Student: The target is dynein light chain: MSMQPVLKASDISPELKNDIFAISLKAVQEFSLEREIAGVVKKELDVKHGSTWHVIVGRSFGSYVTHEKGHFMYYYIGQLAFLVFKTA

The starting binder is this nanobody: EVQLAESGGGLVEPGGSLRLSCAASGRTSGIVRMGWGRQAPGKQRELVATITILGFPKYVDSVKGRFTISRDNAKNTVYLQMNSLKPEDTAVYYCNALQSIGDDENEDSWGQGTQVTVSS

In silico complex, binder last:
């Protein structure tokens, strides 16, 4: 299923944004459980961009987080919301 | 424990090709990246190609365009297609697996190595 990500909020460089979208699109192709999607996105980001990344995936959630400058994205792929951010 | 079994090394002429394979077995859960390192005589081992569990590859500049890494997730196997081989590619090639061990810590595992020799 081909779905275009929809960015809702961010503090992120264009290069890192593109990486996060690419990783997330591949993850939803390969996994259907929200926990599995969140896990693989987190692990991919830690490997490529260093720790420590945090990923929440779901259809409905509130959040309030503190993040490292330039390392925050909130976006949708289909009905799934993704909250992705890095802490030191 | 993860076990890594390499194959595909050998002697090849400059300009030739080889395909390395590495099968991972044992405790393979938690593997986040697999790859290939090489160690030439008198040099330190260097990672030259890696691939993540979602299939995103990364290469050092000296092999870009000539080497291709791929992964068969169903078989826990990675392949390194080496084309346009040069004498400086001569080295022992080691399969590598990076495994998450929790608390943002990772542990490398390495295979026994397979010799690749490029000479006329």
């Amino acid at each position: 299923m081909s779905m275009q990500p929809v960015l809702k909020a961010s503090d992120i460089s264009p290069e890192l944004k593109n990486d996060i979208f690419a990783i997330s699109l591949k993850a939803v192709q390969e996994f259907s459980l929200e926990r599995e999607i969140a896990g693989v996105v987190k692990k991919e980001l830690d490997v490529k961009h260093g720790s420590t990344w945090h990923v929440i995936v779901g259809r409905s959630f509130g959040s309030y987080v503190t993040h490292e400058k330039g390392h925050f994205m909130y976006y949708y792929i289909g009905q799934l919301a993704f909250l992705v951010f890095k802490t030191a | 424990e993860v076990q890594l079994a390499e194959s595909g090394g050998g002697l090849v002429e400059p300009g030739g090709s080889l395909r390395l394979s590495c099968a991972a077995s044992g405790r393979t859960s938690g593997i986040v990246r697999m790859g290939w390192g090489r160690q030439a005589p008198g040099k330190q081992r260097e990672l030259v190609a890696t691939i993540t569990i979602l299939g995103f590859p990364k290469y050092v500049d000296s092999v870009k365009g000539r080497f291709t890494i791929s992964r068969d997730n169903a078989k826990n196997t990675v392949y390194l297609q080496m084309n346009s081989l040069k004498p400086e590619d001569t080295a022992v090639y080691y399969c590598n697996a990076l495994q998450s061990i929790g608390d943002d810590e990772n542990e490398d595992s390495w295979g026994q190595g397979t010799q690749v020799t490029v000479s006329s």

Tutor: All the complexes here are modelled, and the binding outcomes are predictions drawn from them rather than measurements.

Student: Numbering each chain sequentially, the first mutant has glutamate in place of both binder Val32, which rests against target Lys43 and Val47, and binder Asp104, which salt-bridges target Lys42 and hydrogen-bonds target Thr52. Is it expected to keep, gain or lose binding?

Tutor: It is predicted to lose a great deal, and no reliable pose emerges. Burying a charge beside target Val47 could be costly, as could lengthening a well-placed aspartate. The starting design remains our reference.

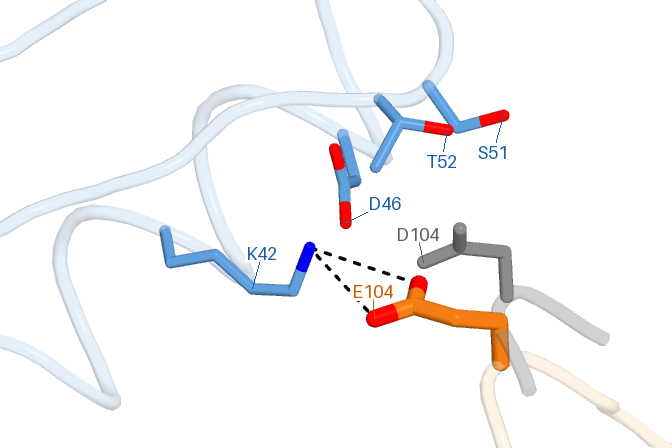
Glutamate in place of binder Asp104 near target Lys42, Asp46 and Thr52, with the old side chain gray, the new one orange and target residues blue. Each close-up shows one of several predicted models, with close polar atoms joined by dashes; the text follows the consensus of the predictions, so the two can differ.

Student: In the binder's CDR2 loop, Leu54 nestles among target Ile23, Lys26, Ala27, Glu30, Val40 and Glu44, while Phe56 covers target Ala22, Ile23 and Lys26. With tyrosine in place of Leu54 and glutamine in place of Phe56, would you predict a stronger or weaker binder?

Tutor: Far weaker, with no convincing complex predicted. Tyrosine may crowd the space between the target's helices, and glutamine offers less nonpolar surface.

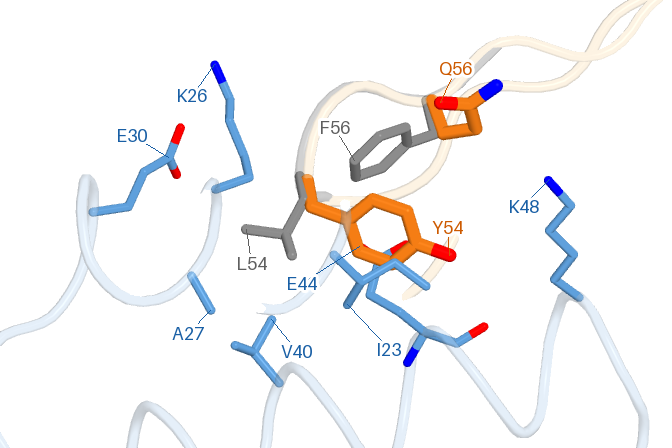
Binder Tyr54 and Gln56 laid onto the reference pose, near target Ile23, Lys26, Val40 and Glu44.

Student: Binder Ile53 touches target Val40, and its backbone hydrogen-bonds target Glu44. Would valine in place of Ile53, with tyrosine in place of Phe56, hurt the modelled grip?

Tutor: Yes, predicted binding weakens sharply, and the placement becomes uncertain. Valine might reach too little, or tyrosine's hydroxyl might suit the nonpolar patch poorly.

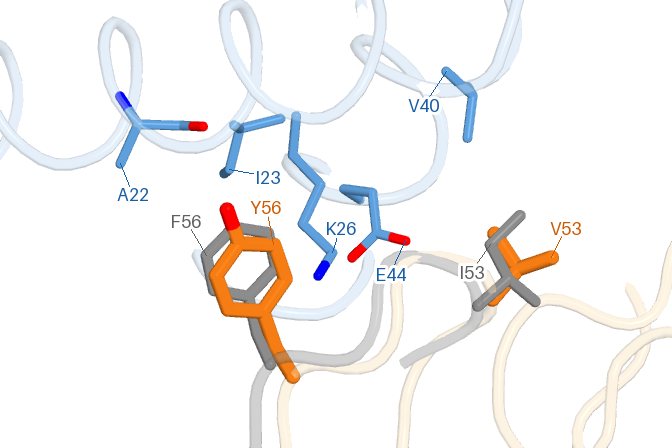
The substitutions to binder Val53 and Tyr56, with target Ala22, Ile23, Lys26, Val40 and Glu44.

Student: Take leucine in place of that same Ile53, and threonine in place of binder Asn106, which has no lasting contact. Should we expect binding to be kept, gained or lost?

Tutor: Kept, by the prediction, so the reference stays. Leu53 preserves the old contacts and adds target Lys43, while Thr106 also finds no partner. Both seem tolerated.

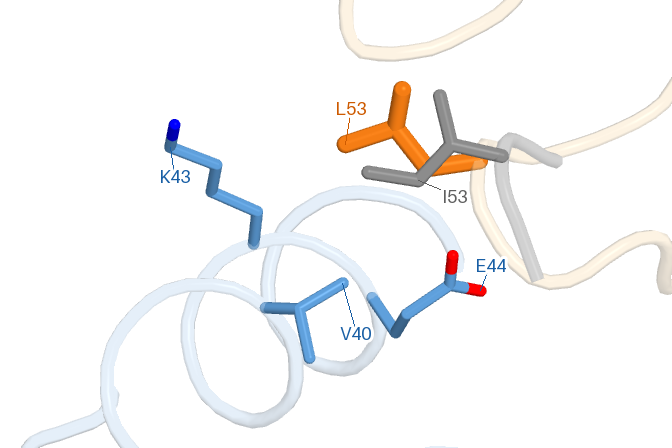
Leucine in place of binder Ile53, with target Val40, Lys43 and Glu44.

Student: With leucine in place of Ile53 again, but tyrosine in place of the unengaged Asn106, would you call the modelled binder stronger or weaker?

Tutor: Stronger in the prediction, and it becomes the reference. Tyr106, in CDR3, lies against target Asp46 and hydrogen-bonds it, while Leu53 only grazes target Val40 and Glu44. The previous mutant differs only at 106, so tyrosine earns the credit, probably by reaching where shorter side chains cannot.

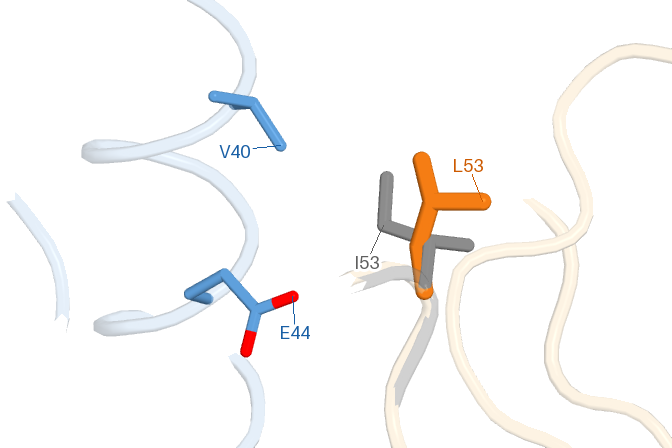
Leucine in place of binder Ile53, with target Val40 and Glu44.

Student: Binder Thr52 touches and hydrogen-bonds target Glu44, much as Tyr106 does target Asp46. Would isoleucine in place of Thr52 and tryptophan in place of Tyr106 hurt the predicted grip?

Tutor: Yes, a large loss is expected, with no dependable pose. Each substitution removes a hydroxyl that donated to a target carboxylate, which plausibly matters.

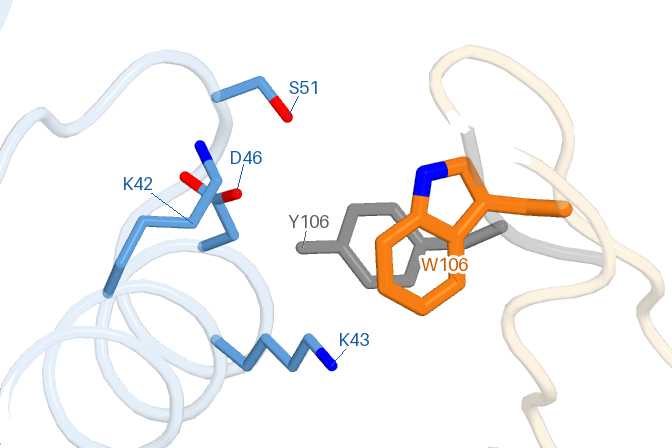
Tryptophan in place of binder Tyr106, laid onto the reference pose near target Lys42, Lys43 and Asp46.

Student: Binder Leu98 just brushes target Val47, and binder Gln99 has no stable contact. What is expected of arginine in place of Leu98 and valine in place of Gln99?

Tutor: A heavy loss of predicted binding. The nanobody sits differently, and neither new residue engages the target consistently. The contacts explain little, though CDR3 may change shape.

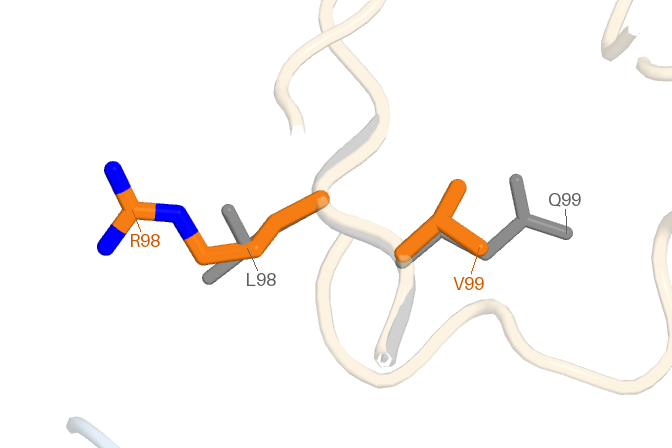
The substitutions to binder Arg98 and Val99, with the old binder laid onto the new pose and no target residue close enough to draw.

Student: Suppose we have proline in place of binder Ser100, which skims target Lys43, and alanine in place of Tyr106, the partner of target Asp46. Is the prediction stronger or weaker?

Tutor: Weaker. The modelled pose changes, bringing both new residues against target Leu33. Alanine cannot supply tyrosine's hydrogen bond, and proline may redirect the loop.

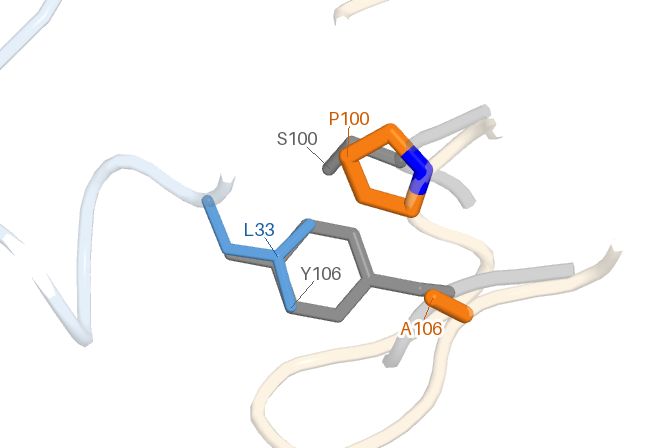
The substitutions to binder Pro100 and Ala106 near target Leu33, with the old binder laid onto the new pose.

Student: Would lysine in place of Leu54 and arginine in place of Phe56, the binder pair flanking target Lys26, hurt the computed grip?

Tutor: Yes, predicted binding falls steeply, and no clear arrangement is found. Positive charges probably sit badly on a patch made largely of nonpolar atoms, especially beside a lysine.

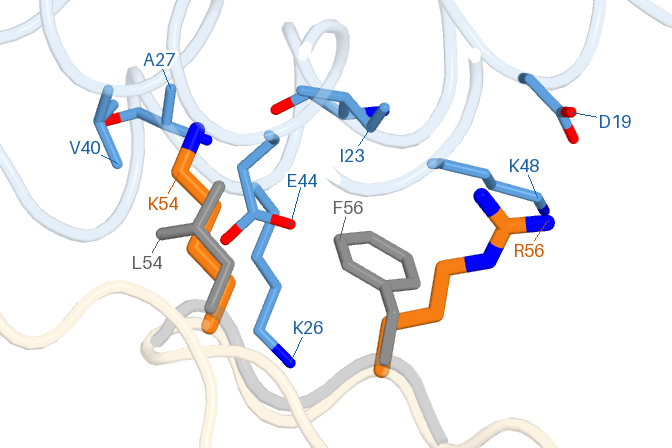
Binder Lys54 and Arg56 laid onto the reference pose, near target Ile23, Lys26, Ala27 and Val40.

Student: Consider methionine in place of binder Val32, on target Lys43 and Val47, and serine in place of binder Thr52, bonded to target Glu44. Is this mutant expected to keep, gain or lose binding?

Tutor: It is expected to gain, and becomes the reference. Met32 keeps valine's contacts and extends to target Glu44, while Ser52 retains the hydrogen bond. Binder Leu98 and Tyr106 now settle against target Val47, and binder Ser100 against target Lys43. The fit seems closer, though neither substitution can be credited alone.

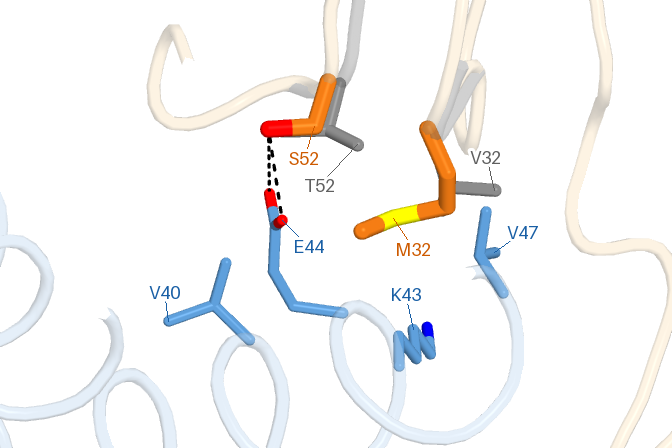
The substitutions to binder Met32 and Ser52, with target Lys43, Glu44 and Val47.

Student: Binder Leu53 now bonds to target Glu44 through its backbone, and Phe56 still covers target Ala22, Ile23 and Lys26. With isoleucine in place of Leu53 and tyrosine in place of Phe56, would you predict stronger or weaker binding?

Tutor: Much weaker, without a trustworthy modelled pose. Isoleucine was accommodated in the starting design, so suspicion falls on tyrosine's extra hydroxyl.

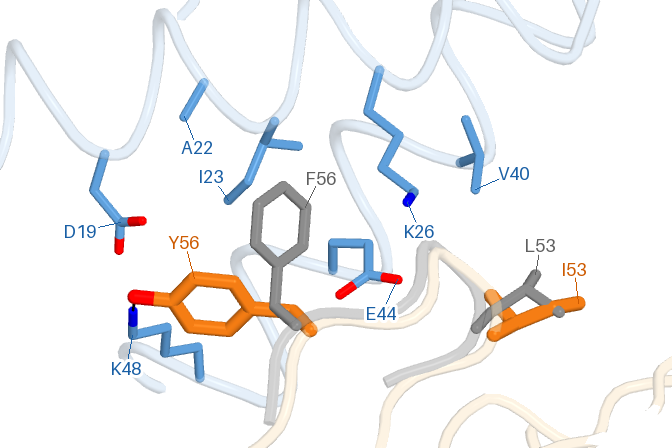
The substitutions to binder Ile53 and Tyr56, with target Ala22, Ile23, Lys26, Val40 and Glu44.

Student: Would tyrosine in place of that Phe56 hurt the predicted grip alongside asparagine in place of Tyr106, which meets target Asp46 and Val47?

Tutor: Yes, severely, in the prediction. Tyr56 touches only target Lys26, and Asn106 scarcely reaches target Ser51. Contacts elsewhere reshuffle, some gained and some lost. Both loops appear to give up useful packing.

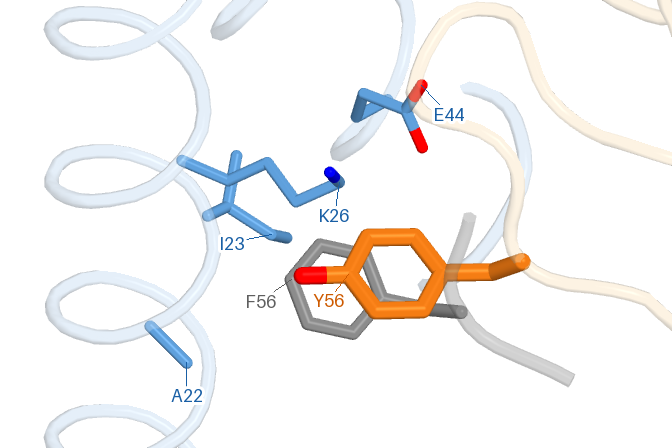
Tyrosine in place of binder Phe56, with target Ala22, Ile23 and Lys26.

Student: Binder Ser52 and the backbone of Leu54 both hydrogen-bond target Glu44. How is binding expected to fare with glutamine in place of Ser52 and tyrosine in place of Leu54?

Tutor: It is predicted to drop greatly, with no settled pose. The larger side chains may keep CDR2 from approaching that glutamate.

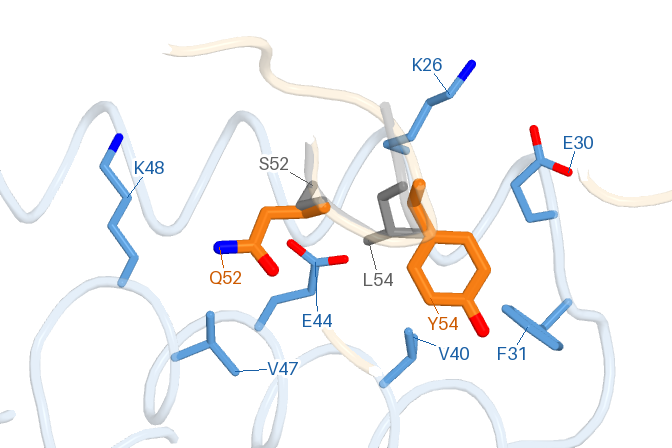
Binder Gln52 and Tyr54 laid onto the reference pose, near target Lys26, Glu30, Val40 and Glu44.

Student: With alanine in place of binder Ser100, now against target Lys43, and tryptophan in place of Tyr106, on target Asp46 and Val47, is the modelled binder stronger or weaker?

Tutor: Predicted to be weaker. Ala100 loses contact, and Trp106 keeps target Val47 but not Asp46. An aromatic ring alone may be insufficient, although losing the serine could also contribute.

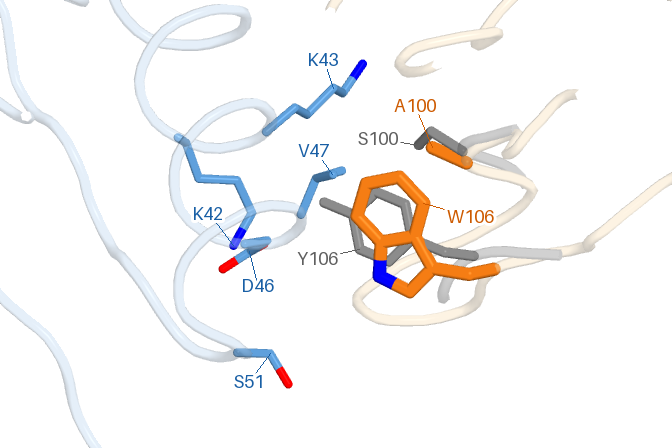
The substitutions to binder Ala100 and Trp106, with target Lys43, Asp46 and Val47.

Student: Neither binder Pro57 nor Gln99 touches the target consistently. Would isoleucine in place of Pro57 and leucine in place of Gln99 hurt the expected grip?

Tutor: No, predicted binding improves, and this becomes the reference. Neither new residue holds a contact, though binder Tyr106 now also meets target Lys43. The contacts leave the gain largely unexplained; an indirect effect on loop shape is possible.

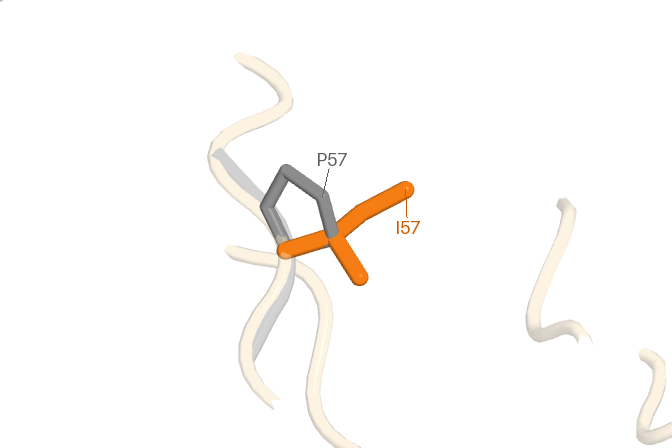
Isoleucine in place of binder Pro57, with no target residue near enough to show.

Student: Binder Met32 spans target Lys43, Glu44 and Val47, and Tyr106 spans target Lys43, Asp46 and Val47. With valine in place of Met32 and glycine in place of Tyr106, is binding expected to hold, rise or fall?

Tutor: It is expected to fall a long way. Val32 misses target Glu44, Gly106 has no partner, and several other contacts disappear. The smaller residues probably leave this helix poorly covered.

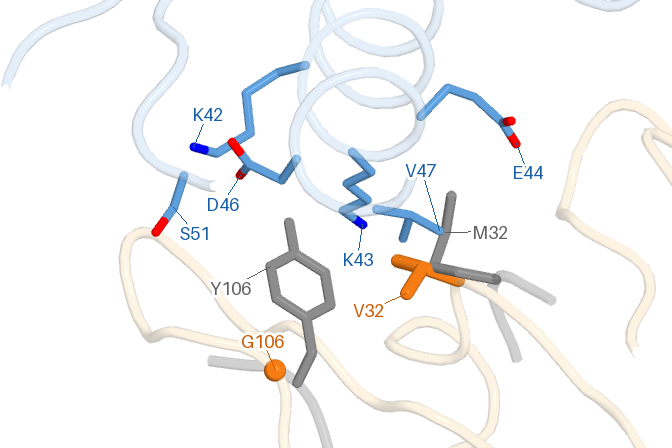
The substitutions to binder Val32 and Gly106, with target Lys43, Glu44, Asp46 and Val47.

Student: Returning to the binder pair bonded to target Glu44, would you predict a stronger or weaker binder with tyrosine in place of Ser52 and valine in place of Leu54?

Tutor: Far weaker, and no credible complex is predicted. Tyrosine may be too bulky at 52, while valine may underfill leucine's space.

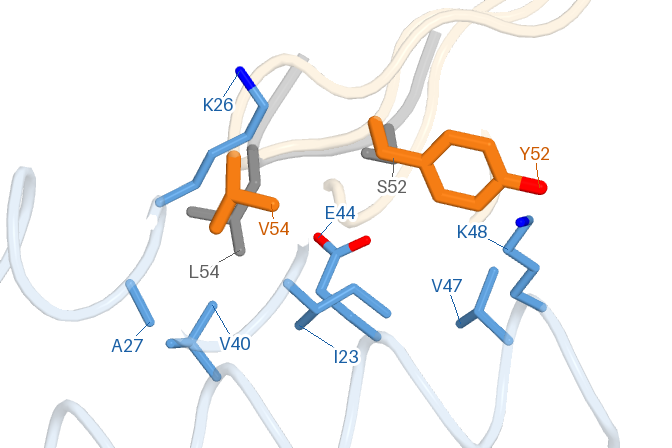
Binder Tyr52 and Val54 laid onto the reference pose, near target Lys26, Ala27, Val40 and Glu44.

Student: Binder Asp104 pairs with target Lys42 and hydrogen-bonds target Ser51 and Thr52, but lies near the like charge of target Asp46, Tyr106's partner. Would serine in place of Asp104 and valine in place of Tyr106 hurt the modelled grip?

Tutor: Yes, a large loss is predicted. Ser104 only brushes aspartate's former partners, and Val106 makes no lasting contact. Any relief from repulsion seems outweighed by the lost interactions.

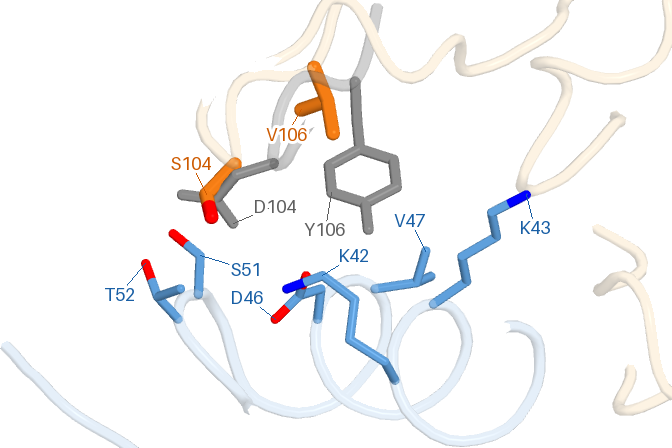
The substitutions to binder Ser104 and Val106, with target Lys42, Asp46, Ser51 and Thr52.

Student: Which design comes out best overall?

Tutor: The one carrying Met32, Ser52, Leu53, Ile57, Leu99 and Tyr106, which has a confidently modelled interface and is predicted to bind far better than the start: EVQLAESGGGLVEPGGSLRLSCAASGRTSGIMRMGWGRQAPGKQRELVATISLLGFIKYVDSVKGRFTISRDNAKNTVYLQMNSLKPEDTAVYYCNALLSIGDDEYEDSWGQGTQVTVSS

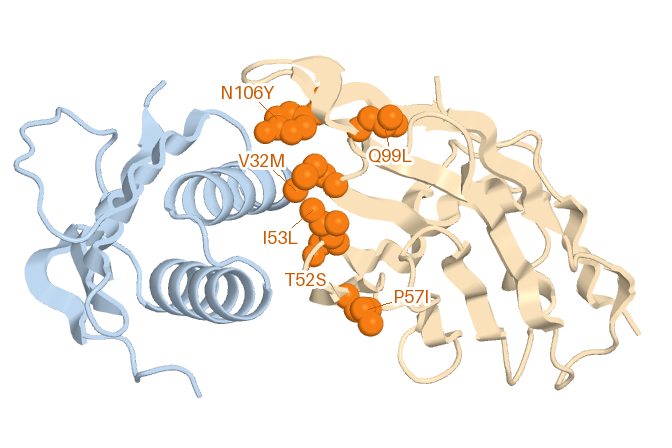
The whole final complex, with the target pale blue, the binder pale orange and the side chains that differ from the start as orange spheres.

Student: So what does this target want from a binder?

Tutor: The predictions favor nonpolar cover for its helices, together with hydrogen bonds to their acidic residues. In CDR2, that means Leu54 against target Ala27 and Val40, and Phe56 over target Ala22, Ile23 and Lys26. A small hydroxyl side chain at binder position 52 joins the backbone of 53 and 54 in holding target Glu44.

Around target Lys43 and Val47, they favor the long, flexible Met32 and the ring of Tyr106, which also hydrogen-bonds target Asp46 and is the best-supported single gain. Binder Asp104 supplies a negative charge for target Lys42, while Ile57 and Leu99 seem to help indirectly as a pair.

They disfavor charge at binder positions 32, 54 and 56, bulk at 52, resizing Leu54, adding even a hydroxyl to Phe56, and replacing Tyr106. Because the substitutions come in pairs, these warnings are inferences, firmest where several mutants agree.